Side-chain replacements in a minibinder against a PadR regulator

The target is a bacterial transcription regulator PadR N-terminal domain-containing protein.

Target sequence: MKKPAAPLTPAVFHILLALADGPLHGYAIMQAVEESAGPTPPMGPGTIYGSLQRMEEAGLVKELPAPGDDRRRTFALQPAGRRALAGEAERLARLTALVRSKRLVPDEA

Starting binder sequence: DEEEEDFFDLSEEELERLIDPAFFRVLRFARYAKRNGIKVSFETYIKLYLKLLGADVNYDNISFYIDMLREAFEEEIEEQ

All structures here are computed, and every effect on binding is a judgment drawn from the modelled interface, with nothing measured.

Design 1 makes the replacements R31Q/E74I in the starting binder, which serves as the first parent. Arg31 in binder helix 1 only grazes target Tyr27, and Glu74 in helix 3 only grazes target Arg72. According to the prediction, the pair makes the binder no better or worse at holding the target. Neither Gln31 nor Ile74 keeps a steady contact, so these charges at the rim appear dispensable, at least when removed together. The parent stays.

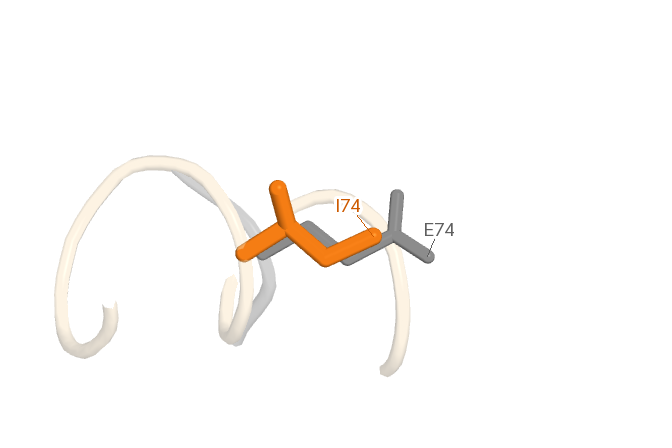
E74I, with no target residue near enough to draw; in the close-ups the old side chain is gray, the new one orange and any target residues blue. Throughout, dashed lines are the polar contacts of just the one model drawn; a bond that most other predictions lack is treated as absent in the text.

Design 2 tries Y65A in helix 3, where the binder's tyrosine lies against target Pro45, Gly46 and Tyr49. Binding-wise, the variant is predicted to be severely impaired. It has no reliable placement on the target, so there are no new contacts to read. Alanine gives up a broad aromatic surface, which this parent may need to cover that patch. The replacement is dropped.

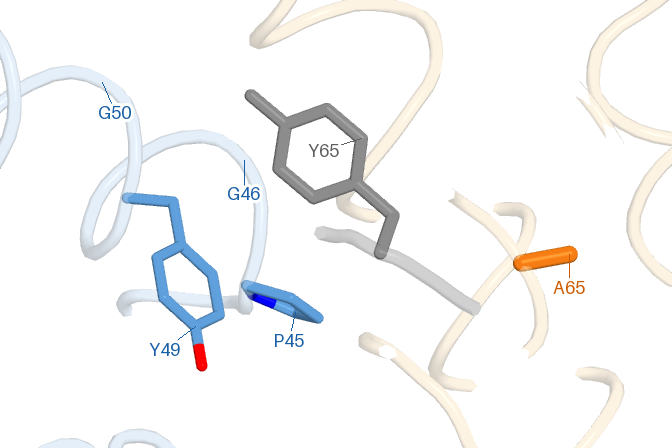
Y65A laid onto the parent's pose, with target Pro45, Gly46, Tyr49 and Gly50.

Design 3 carries D1S at the binder's N-terminus, where the aspartate has no lasting contact with the target. In this variant, the modelled interaction is preserved. Ser1 makes no contact either, as fits a loop position outside the interface, and the parent is unchanged.

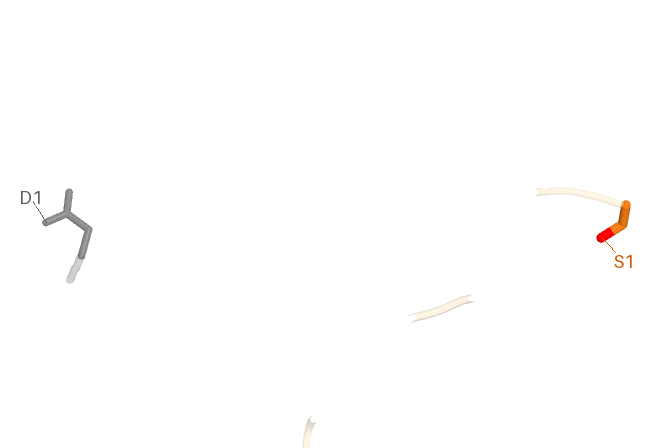
D1S, with no target residue near enough to draw.

Design 4 introduces D20Y in helix 1. Binder Asp20 sits against target Gly44 and hydrogen-bonds to the backbone of Gly44 and Gly46, as well as to Thr47. The sequence containing D20Y is expected to bind far more loosely. No trustworthy complex emerges. A small carboxylate is well suited to the exposed backbone NH groups at the start of a helix, which is what the target seems to offer here. Tyrosine probably cannot reproduce those bonds and is too bulky for so close an approach. Asp20 stays.

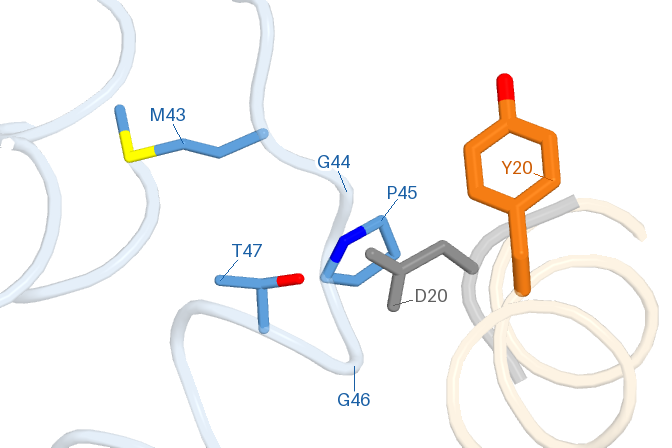
D20Y, with target Met43, Gly44, Pro45, Gly46 and Thr47.

Design 5 combines D67R/E71H in helix 3. Binder Asp67 brushes target Arg71 and Arg73, while binder Glu71 hydrogen-bonds to the backbone of target Tyr27 and rests against Tyr27 and Arg72. According to the prediction, the pair makes the binder much worse at holding the target. Its position on the target becomes uncertain. Removing two acids and adding a positive charge beside a run of target arginines is plausibly unfavorable, and the backbone bond may be lost too. The two replacements cannot be separated, and neither is kept.

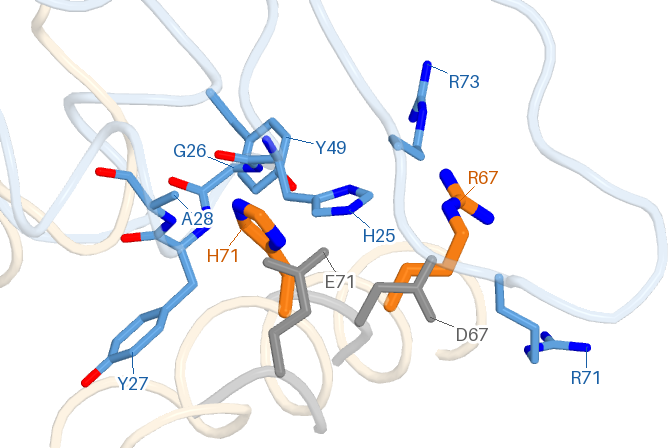
D67R/E71H laid onto the parent's pose, with target His25, Gly26, Tyr27, Ala28, Tyr49, Arg71 and Arg73.

Design 6 makes E16T in helix 1. Binder Glu16 touches target Gly46 and Thr47 and forms a salt bridge with Arg54. Binding-wise, the variant is predicted to be improved. Thr16 still meets Gly46 and Thr47 but has no salt bridge, and elsewhere binder Asn61 now leans on target Tyr49 and hydrogen-bonds to it. A compact side chain may fit this shallow surface better, and binder Glu12 is still there to pair with Arg54. E16T is carried forward in the new parent.

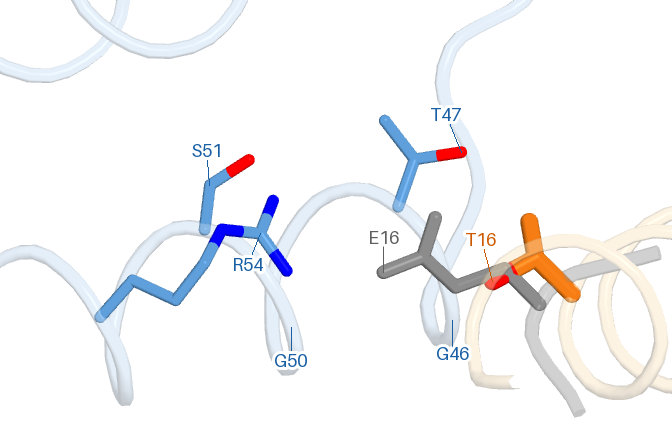
E16T, with target Gly46, Thr47, Gly50, Ser51 and Arg54.

Design 7 tries F64D in helix 3, where the binder's phenylalanine lies against target Tyr49 and Arg73. In this variant, the computed interaction is strengthened. Asp64 touches both residues and adds a salt bridge to Arg73, and binder Met68 regains contact with target Tyr49. Helix 1 gives up some ground: Glu12 loses its bridge to target Arg54, Thr16 leaves Thr47, and Ile19 leaves Gly46. The likely reading is that an acid complements the target's arginine-rich loop well enough to outweigh those losses. The parent becomes E16T/F64D.

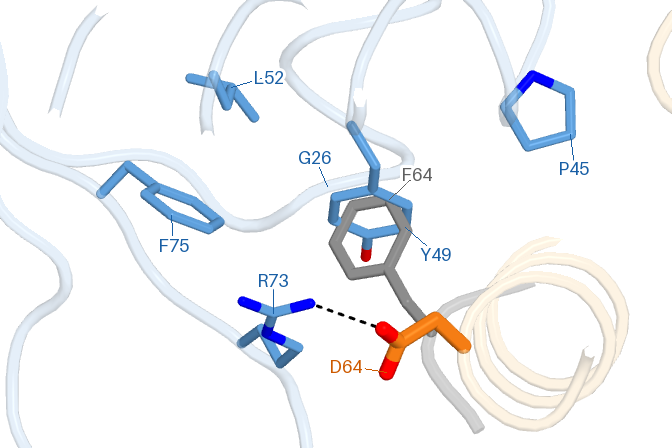
F64D, with target Gly26, Pro45, Tyr49, Leu52, Arg73 and Phe75.

Design 8 introduces A72V in helix 3, where the binder's alanine rests against target Tyr27. The sequence containing A72V is predicted to bind much more loosely. Val72 still touches Tyr27, so the contacts alone do not explain the drop. The branched side chain may crowd a space that suits a methyl group, and valine is also a poorer helix former than alanine. Ala72 stays.

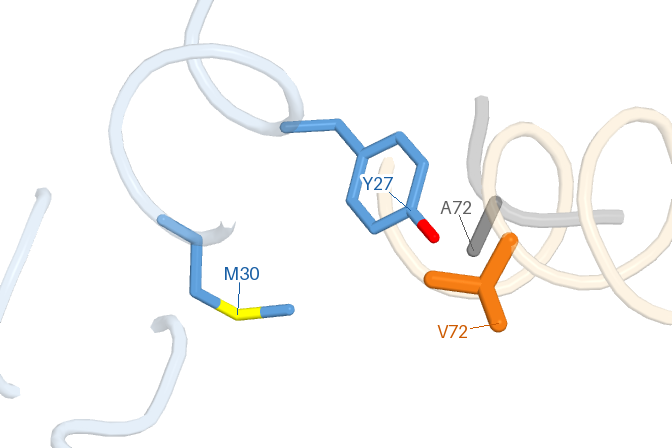
A72V, with target Tyr27 and Met30.

Design 9 combines Y49N/D64E. The binder's own Tyr49, in helix 2, barely reaches target Pro45, while binder Asp64 contacts target Tyr49 and forms the salt bridge to Arg73. According to the prediction, the pair makes the binder far worse at holding the target. No dependable binding arrangement is found. Glutamate keeps the charge but may place it too far out, or losing the tyrosine may unsettle the packing of the binder's helices. Either could account for the result, and both are dropped.

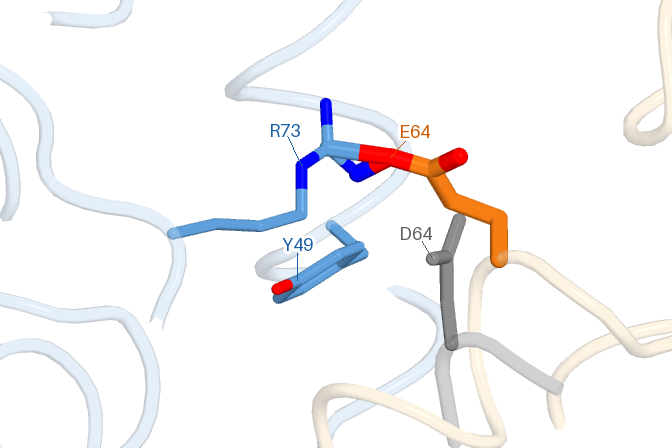
D64E, with target Tyr49 and Arg73.

Design 10 makes F23W in helix 1, where the binder's phenylalanine sits on target Met30 and Pro45. Binding-wise, the variant is expected to be impaired. Trp23 keeps those partners and also reaches target Tyr27, so a wider footprint does not help here. The larger ring may fit less comfortably on a hydrophobic patch that phenylalanine already covers. The parent keeps Phe23.

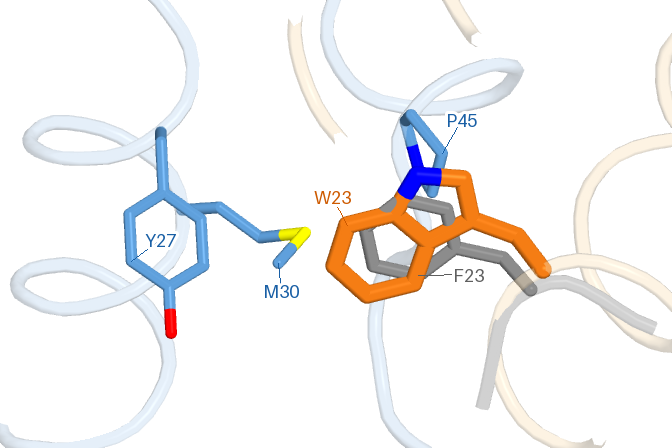
F23W, with target Tyr27, Met30 and Pro45.

Design 11 tries E75N in helix 3. In this parent, binder Glu75 lies alongside target Tyr27. In the variant, the predicted interaction is preserved. Asn75 also touches Tyr27. Elsewhere, binder Glu12 and Glu71 form salt bridges with target Arg54 and Arg72 respectively, and binder Thr16 returns to target Thr47, all without a clear net gain. A neutral polar side chain seems adequate at position 75 in this background. The replacement is not carried forward.

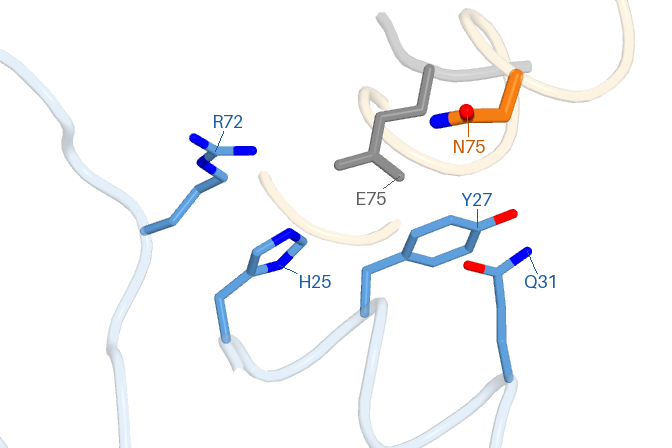
E75N, with target His25, Tyr27, Gln31 and Arg72.

Design 12 combines N61S/Y65A in helix 3. Binder Asn61 has no steady target contact in the current parent, and binder Tyr65 covers target Pro45, Gly46 and Tyr49. The sequence containing N61S/Y65A is predicted to bind more tightly. Ser61 makes no lasting contact, and Ala65 touches only Pro45. Binder Met68 now reaches target Ile48, and binder Glu12 recovers its salt bridge with target Arg54.

Smaller side chains may let helix 3 settle closer to the target. Yet Y65A alone is strongly unfavorable in design 2, so its effect evidently depends on context. The difference could come from Ser61, from the inherited Thr16 and Asp64, or from their combination, and neither new replacement can take the credit alone. Both are carried into the new parent.

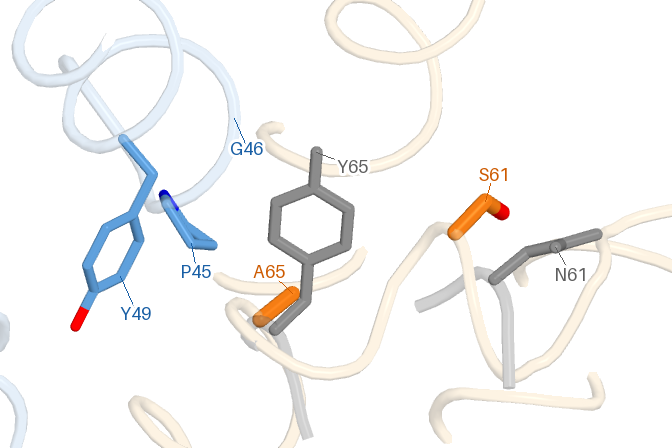
N61S/Y65A, with target Pro45, Gly46 and Tyr49.

Design 13 introduces N58K in a binder loop, where the asparagine makes no steady contact with the target. According to the prediction, N58K leaves the binder about as good at holding the target. Lys58 also stays clear, presumably too far away for its charge to matter. The parent stays.

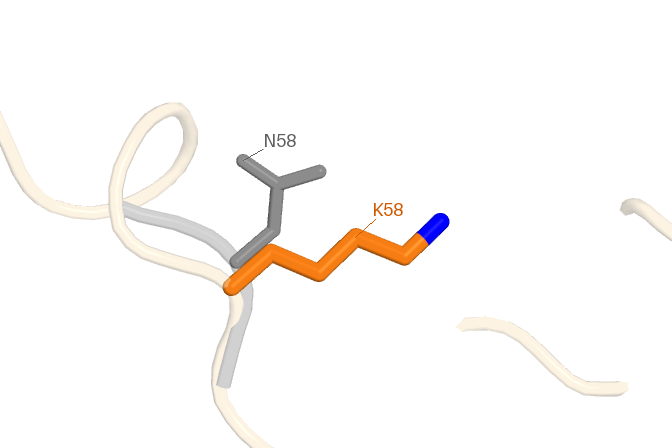
N58K, with no target residue near enough to draw.

Design 14 makes A30M/F73Y, in binder helices 1 and 3. Neither original residue has a lasting target contact. Binding-wise, the variant is computed to be essentially unchanged. Met30 and Tyr73 remain outside the interface, although binder Glu75 picks up contact with target Tyr27. The binder appears to absorb the extra bulk without benefit, and the pair is not kept.

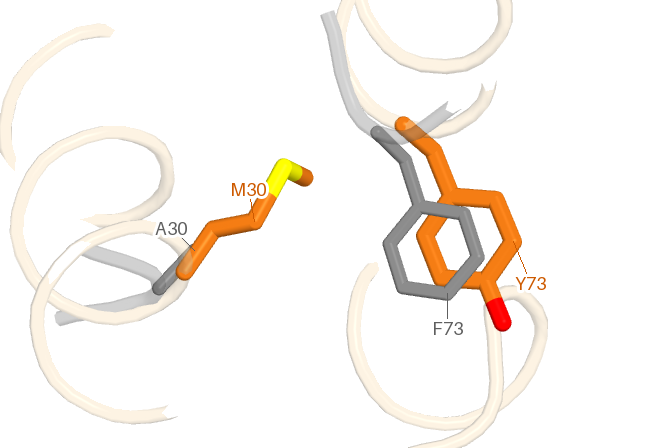
A30M/F73Y, with no target residue near enough to draw.

Design 15 tries E75V in helix 3. In the current parent, binder Glu75 hydrogen-bonds to target His25 and forms a salt bridge with Arg72. In the variant, the modelled interaction is greatly weakened. Val75 has no steady contact and the binder shifts, with its Phe24 leaving target Met30 and its Met68 leaving target Ile48. Valine can supply neither polar interaction. Since asparagine is tolerated in design 11, the need may be for polarity more than charge, though that earlier parent uses Glu75 differently. Glu75 stays.

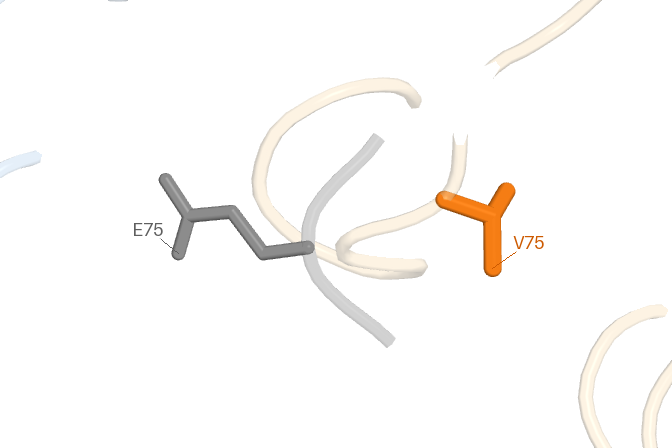
E75V with the parent laid onto the new pose, and no target residue near enough to draw.

Design 16 combines T44E/I46K in binder helix 2, where neither residue has steady contact with the target. The sequence containing T44E/I46K is expected to bind with about the same tightness. Glu44 and Lys46 make no contact either, which suggests these positions accept charges because they lie away from the target. The parent is unchanged.

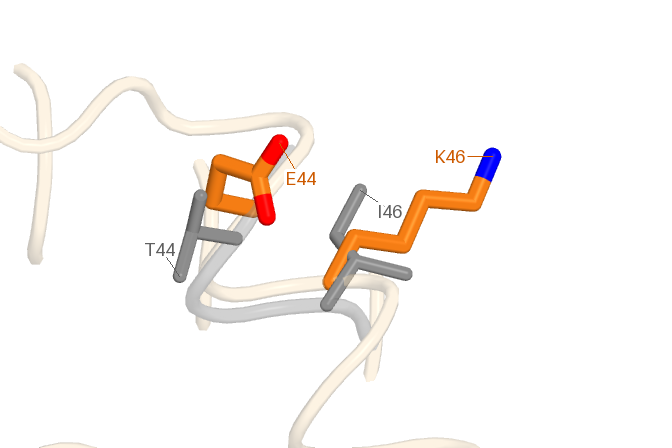
T44E/I46K, with no target residue near enough to draw.

The best design overall is design 12, which carries E16T/N61S/F64D/Y65A. It is predicted to bind far better than the starting binder, and its interface is modelled with confidence.

Final binder sequence: DEEEEDFFDLSEEELTRLIDPAFFRVLRFARYAKRNGIKVSFETYIKLYLKLLGADVNYDSISDAIDMLREAFEEEIEEQ

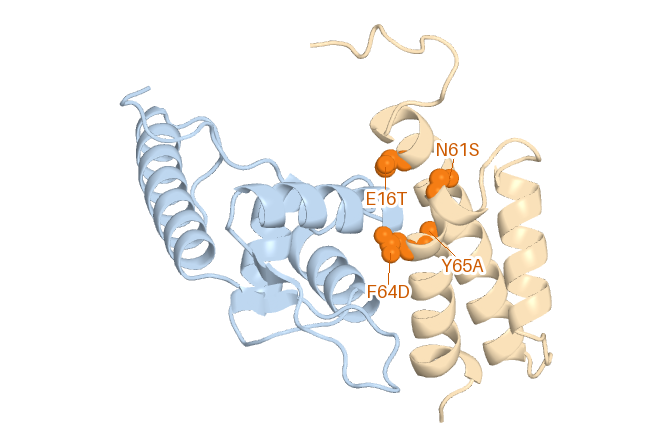
The whole final complex, with the target pale blue, the binder pale orange and the side chains that differ from the start as orange spheres.

The predictions favor a binder that meets this target with helices 1 and 3, using a hydrophobic center and polar, mostly acidic edges. In the center, binder Ile19, Phe23 and Phe24 cover target Met30 and the stretch from Pro42 to Pro45, while binder Met68 nestles among target Gly26, Tyr27, Met30, Pro45, Ile48 and Tyr49. Close approaches favor compact side chains: binder Asp20 bonding to the target backbone at Gly44, Gly46 and Thr47, Thr16 against target Gly46 and Thr47, and Ala72 against target Tyr27. Alanine at binder position 65 is favored only in the company of Thr16, Ser61 and Asp64.

At the edges, the models pair binder Glu12 with target Arg54, Asp64 with Arg73, Glu71 with His25 and the Tyr27 backbone, Glu75 with His25 and Arg72, and Glu76 with Tyr27. They disfavor enlarging binder positions 20, 23 and 72, placing valine at 75, and the pairs D67R/E71H and Y49N/D64E. Apart from Ser61, whose role is unresolved, the replacements tried at positions with no target contact leave predicted binding about where it is.